The target was UPF0102 protein EII11_07060, from Actinomycetes: MNIEHVRTQQANSDNVSAASAGSSHKTRLGAIGEAIAVDLLSTQGLHILEQNWRDGRRGELDIIAADPAAGCYVVVEVRTRIGNSHGSAFASIDARKYARLRRLAAAWLATQEHKRHVRIDVIALTLPESMRELISAGEMACDLVSSQASIHWEKAVAA

The starting design was an 82-residue minibinder: MSKLKVGGLTEEELAKIALSLMKKTAKAFGFKESDIVDVVVYEDEDTFKVLMTDKKGNQYLVILKKEKAKALLKEVEEEEKQ

The site combined two stretches of target strand, around Arg7 to Gln9 and Ser147 to Ile151, with a helix bearing Asp39, Leu40, Thr43 and Gln44. The binder's first and third strands paired with these stretches through backbone hydrogen bonds, while its first helix lay against the target near Pro128 and Gln148. All structures and changes in binding were computed, not measured. Each step mutated the best design so far, called the reference, and every mutation was in the binder.

The first step combined Asn58Leu and Gln59Phe in the third strand. Asn58 had rested on target His86, and Gln59 had made a backbone hydrogen bond with target Ile151. The variant was predicted to perform worse than the reference. Leu58 lay against target Ile151 and His152, while Phe59 kept the backbone bond and reached Leu40, Gln44 and Trp153. Elsewhere, binder Phe29 lost target Thr126 and Leu127, so the added nonpolar surface may have come at the expense of the existing fit.

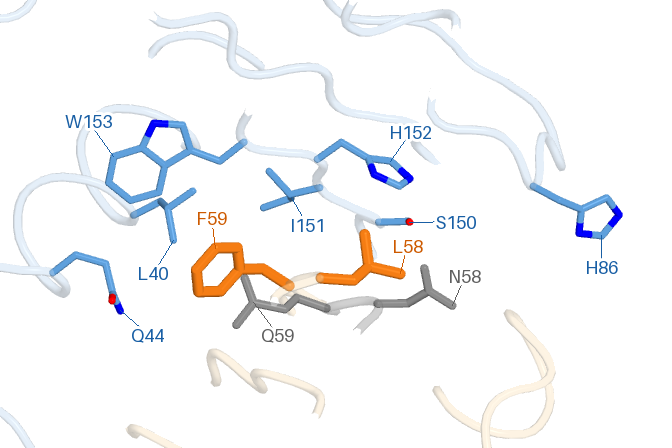
Asn58Leu and Gln59Phe near target His86, Ile151 and Trp153, with old side chains gray, new ones orange and target residues blue. Dashes in these pictures mark polar contacts in a single prediction; the discussion ignores those that don't recur across predictions.

Tyr42Phe altered a first-strand residue that had packed against target Gln9 and Thr43 and hydrogen-bonded to Gln44. Introduced into the binder, it compromised the predicted affinity. The ring kept its packing, but the hydrogen bond disappeared. Since the two side chains differ only by a hydroxyl, that polar link was the likely loss.

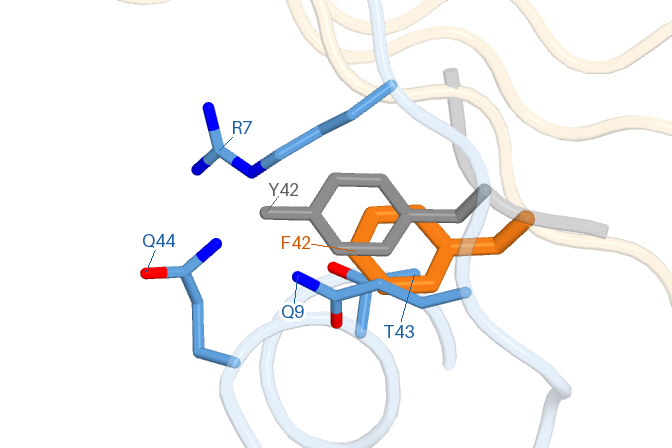
Tyr42Phe beside target Gln9, Thr43 and Gln44.

Next came Val39Ile and Asp46Lys. Val39, in the first strand, had touched target Ile3 and paired with the backbone of His5, whereas Asp46, in a loop, had no lasting contact. As a result of the pair, computed affinity increased, and the variant became the reference. Ile39 packed against target Val6 and paired with the backbone of Arg7, while Lys46 found no steady partner. The longer branched side chain may have seated the strand better, although a contribution from the charge reversal could not be excluded.

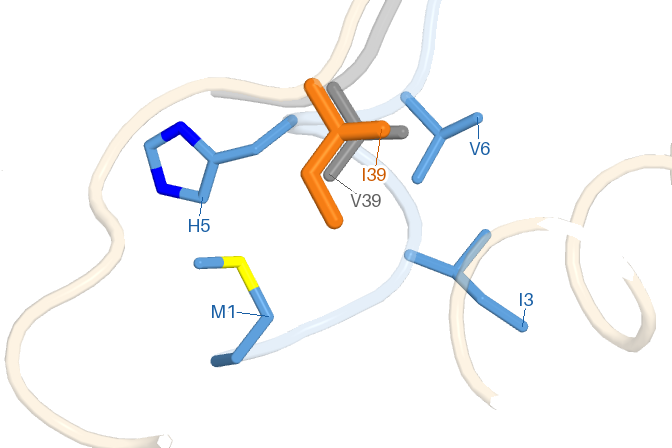
Val39Ile among target Ile3, His5 and Val6.

The following step joined Tyr42Thr to Ile63Glu. Tyr42 still bridged target Gln9, Thr43 and Gln44, and Ile63, in the third strand, lay on target Leu144 and paired with Ser146 and Ser147. Relative to the reference, modelled affinity was greatly lowered. No reliable bound arrangement emerged. Threonine lacks the reach of tyrosine, and glutamate would have brought negative charge near target Asp39, so either could have been responsible.

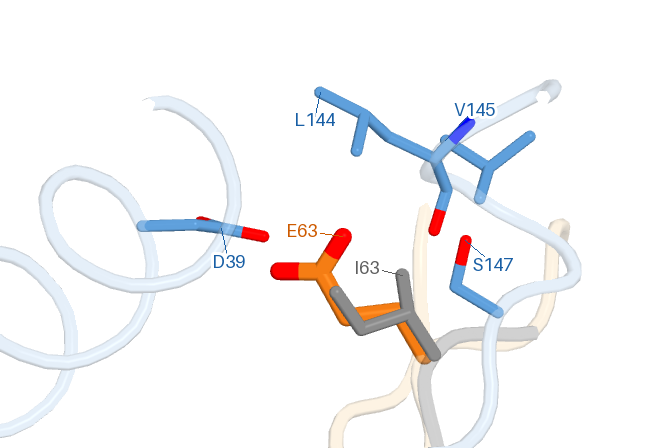
Ile63Glu, laid onto the earlier design's pose, near target Asp39, Leu144 and Ser147.

Phe29Met was paired with Lys49Ile. Phe29, on the first helix, had nestled among target Thr126 to Pro128 and Gln148 to Ser150. Lys49, on the second strand, had touched target Thr43 and formed a salt bridge with Asp39. This variant was predicted to perform far worse than the reference, and it could not be placed on the target with confidence. Exchanging a rigid ring for a flexible chain while also removing a charge pair plausibly weakened two separate parts of the interface.

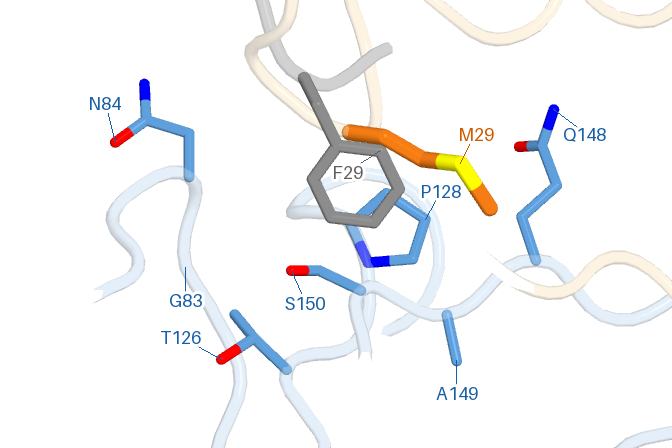
Phe29Met, laid onto the earlier design's pose, near target Thr126, Pro128 and Gln148.

In another step, Val40Phe accompanied Leu64Gln. Val40, in the first strand, had contacted target Arg7 and Gln9, while Leu64, in the third, only grazed target Val145. Together the mutations reduced the expected affinity. Phe40 kept Arg7 but lost Gln9, and Gln64 remained peripheral. Binder Glu43 also lost its backbone bond to target Gln9, suggesting that the bulky ring may have disturbed the strand pairing.

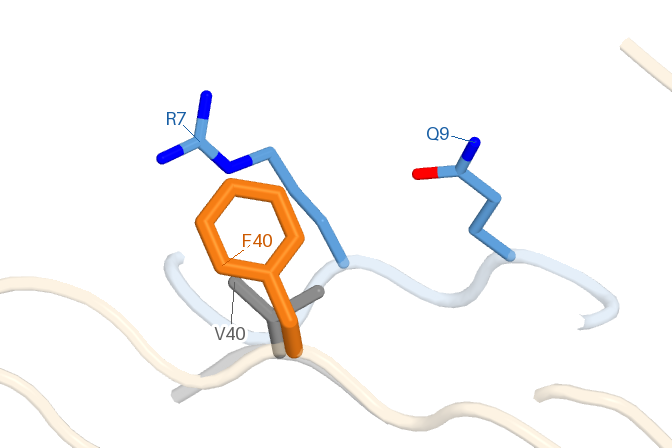
Val40Phe beside target Arg7 and Gln9.

Ala18Val and Gln59Pro followed. Ala18, in the first helix, had brushed target Val6, and Gln59 still paired with target Ile151. With these mutations, computed affinity decreased sharply, and no dependable complex was obtained. Proline has no amide hydrogen and fits poorly within a strand, which made it the likelier cause, though crowding by Val18 remained possible.

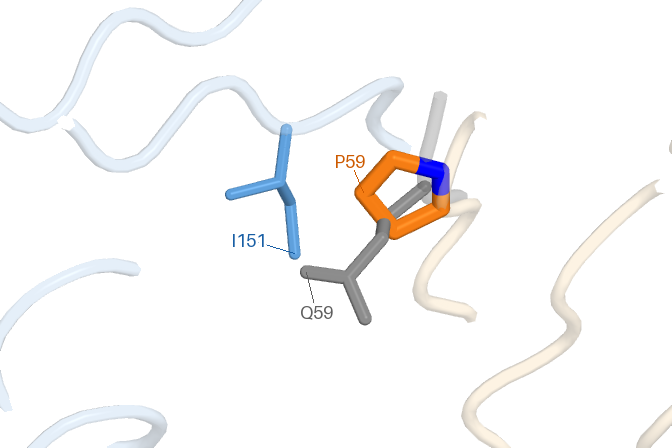
Gln59Pro next to target Ile151.

Val37Phe changed a first-strand residue whose backbone had hydrogen-bonded to target His5. Relative to the reference, predicted affinity was neither raised nor lowered, and the mutation was not retained. Phe37 made only glancing contact with target Ile3 and His5. This edge of the interface apparently neither depended on the old bond nor offered the ring a pocket.

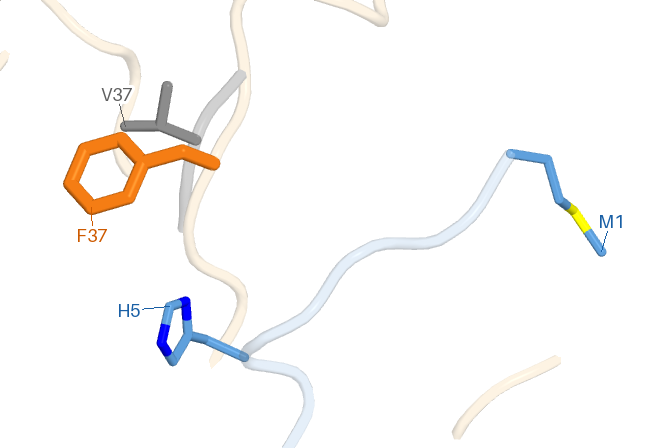
Val37Phe near target Met1 and His5.

Ala15Pro and Leu19Ala both fell in the first helix, where Ala15 had lightly touched target Val6, and Leu19 had skimmed Met1 and Ile3. In the model, the variant performed on par with the reference, which stayed in place. Pro15 grazed target Ile3, and Ala19 packed against it. The target's N-terminal segment may have been pliable enough to adjust.

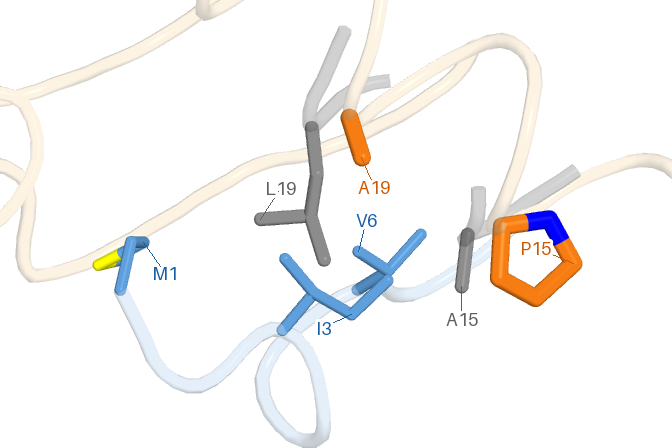
Ala15Pro and Leu19Ala with target Met1, Ile3 and Val6.

Asp44Ile was then combined with Leu64Phe. Binder Asp44, in the loop after the first strand, had sat near the like charge of target Asp39, and Leu64 was still at the margin of target Val145. The pair severely compromised the predicted affinity. Ile44 packed on target Ala11 and Thr43, Phe64 scarcely met Leu144 and Val145, and binder Glu43 lost its backbone bond to target Ala11. Any relief of charge repulsion seemed to be outweighed, perhaps by a distorted loop or an ill-fitting ring.

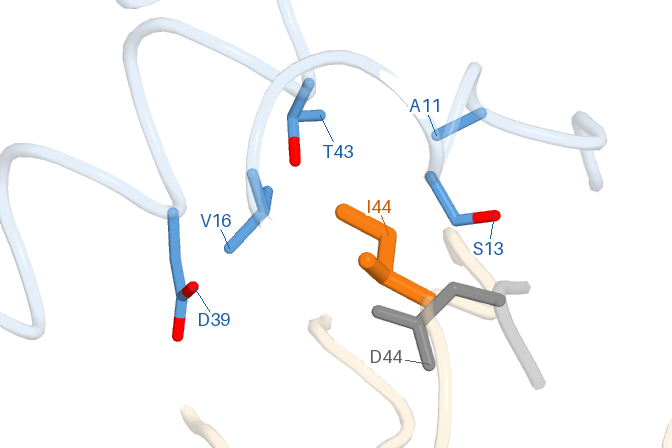
Asp44Ile near target Ala11, Asp39 and Thr43.

Thr25Gln replaced a first-helix residue that had hydrogen-bonded to target Gln148. As a result, modelled affinity decreased. Gln25 made only faint contact with target Val145 and Gln148. Binder Phe29 also lost target Leu127, and binder Val62 lost Gln148. Although glutamine can form hydrogen bonds, it was probably too long to reproduce this one.

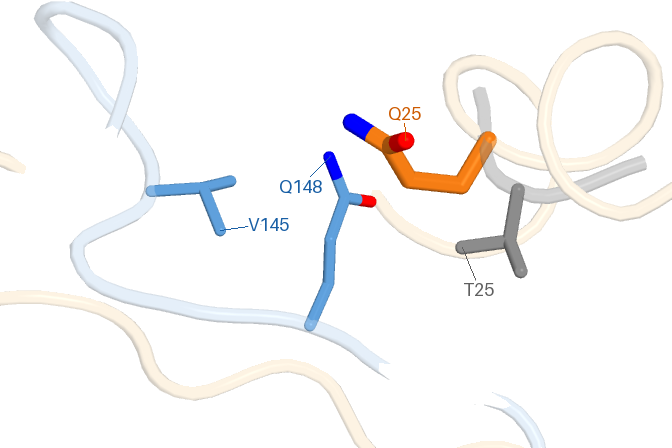
Thr25Gln beside target Val145 and Gln148.

Leu61Phe lay in the third strand, where the leucine had paired with the backbone of target Ala149 and packed against Ile151. Relative to the reference, predicted affinity was raised, and the mutation was carried forward. Phe61 preserved those interactions and extended to Asp39, Leu40 and Thr43 on the target helix. The ring probably filled space between helix and strand that leucine had left open.

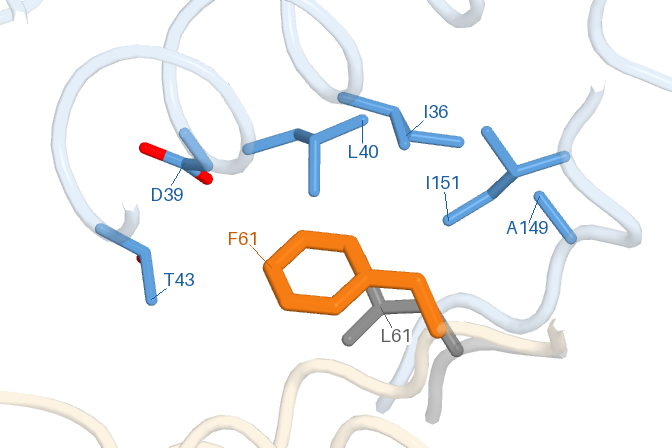
Leu61Phe among target Asp39, Leu40, Thr43, Ala149 and Ile151.

Leu4Phe came with Ala28Val. Leu4, in the opening loop, had just reached target Thr8, and Ala28, in the first helix, had rested on target Pro128. The variant was predicted to perform about as well as the reference and was not adopted. Phe4 had no persistent contact, Val28 stayed on Pro128, and binder Phe29 lost target Thr126. The added bulk apparently found little new surface to cover.

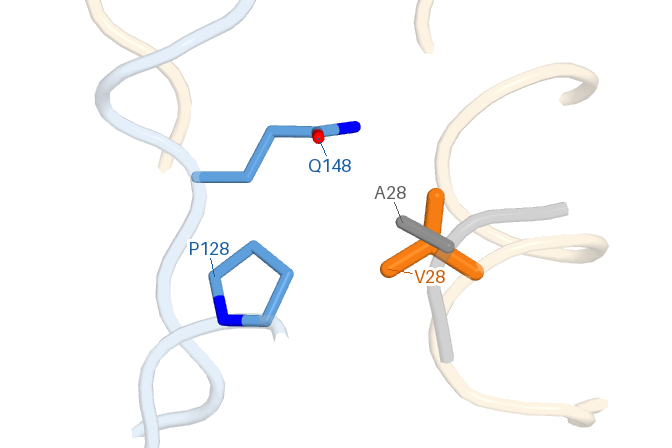
Ala28Val near target Pro128 and Gln148.

Ile39Pro and Ile63Gln affected both pairing strands. Ile39 had packed on target Val6 and bonded to the backbones of His5 and Arg7. Ile63 had contacted target Ile36 and Asp39 and paired with Ser147. With both introduced, expected affinity was conserved, and the reference stood. The binding pose shifted, however. Pro39 met target Met1, Ile3 and Glu4, binder Val41 exchanged its backbone partner Arg7 for Glu4, and Gln63 paired with Ser146 and Ser147. The new pairing may have compensated for the old, so the result did not show that proline suited the original arrangement.

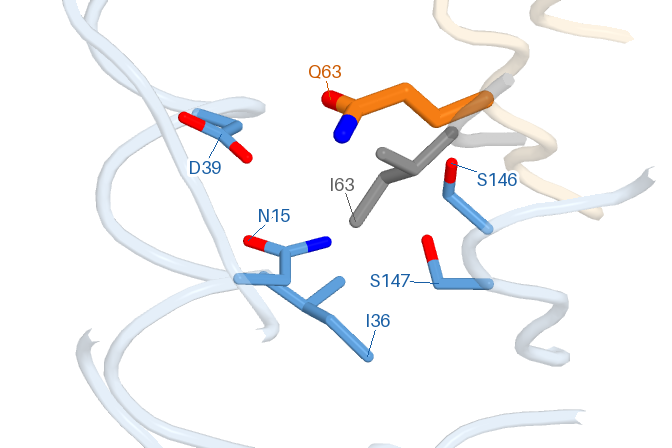
Ile63Gln near target Ile36, Asp39, Ser146 and Ser147.

Asp44Ser was introduced with Leu64Val. Asp44 now lay at the fringe of target Ala11 and Ser13, and Leu64 at the fringe of Val145 and Ser146. Computed affinity increased, making this variant the reference. Ser44 hydrogen-bonded to target Asp14, Val64 packed on Ser146, and binder Lys65 gained a backbone bond to Val145. A small neutral donor suits a carboxylate that aspartate would repel, and valine favors strand geometry. Either or both could have explained the gain.

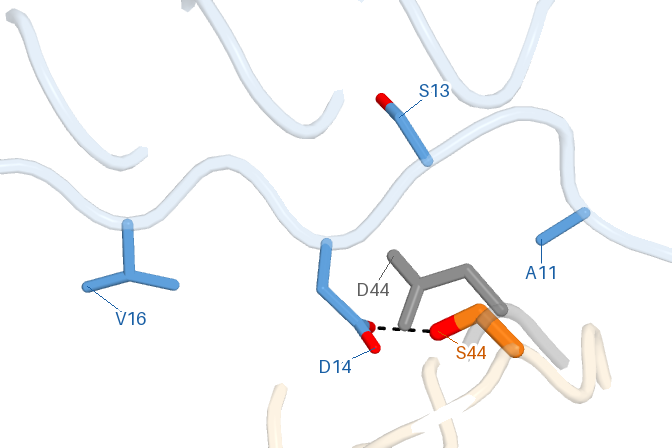
Asp44Ser near target Ala11, Ser13, Asp14 and Val16.

Thr25His was combined with Lys46His. Thr25 still hydrogen-bonded to target Gln148, and the backbone of Lys46 now bonded to target Asp14. Relative to the reference, predicted affinity was greatly lowered, with no trustworthy placement of the binder. Poor tolerance of a larger residue at position 25 would agree with the glutamine result, but the loss of lysine near an acidic target residue might also have mattered.

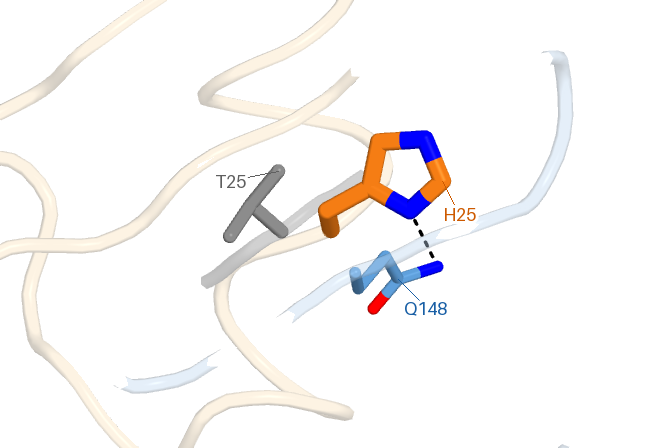
Thr25His beside target Gln148.

The best design overall carried Val39Ile, Asp44Ser, Asp46Lys, Leu61Phe and Leu64Val. It had a confidently modelled interface and was predicted to bind far better than the starting design: MSKLKVGGLTEEELAKIALSLMKKTAKAFGFKESDIVDIVVYESEKTFKVLMTDKKGNQYFVIVKKEKAKALLKEVEEEEKQ

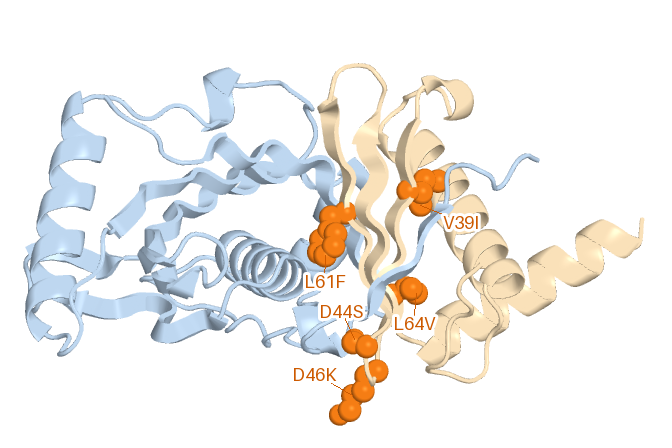
The whole final complex, with the target pale blue, the binder pale orange and the side chains that differ from the start as orange spheres.

The predictions favored a binder that paired its first and third strands with the target's backbone and fitted side chains closely around that framework. The clearest preferences, each from a single mutation, were for phenylalanine at binder position 61, between target Leu40 and Ile151; tyrosine at 42, with its hydroxyl available to target Gln44; and the short, polar threonine at 25, facing target Gln148.

Evidence from paired mutations was less specific. It supported keeping the aromatic Phe29 near target Pro128, the positive Lys49 near target Asp14 and Asp39, and compact branched residues at binder positions 39, 40 and 64. It also favored a small hydrogen-bond donor at 44, in a loop cleared of the acidic Asp44 and Asp46. The changes to avoid, subject to the same uncertainty, were proline at 59, negative charge at 63, and bulky nonpolar residues at 40, 44, 58, 59 or 64. Added size was favored where it appeared to fill a gap without disturbing the surrounding hydrogen bonds.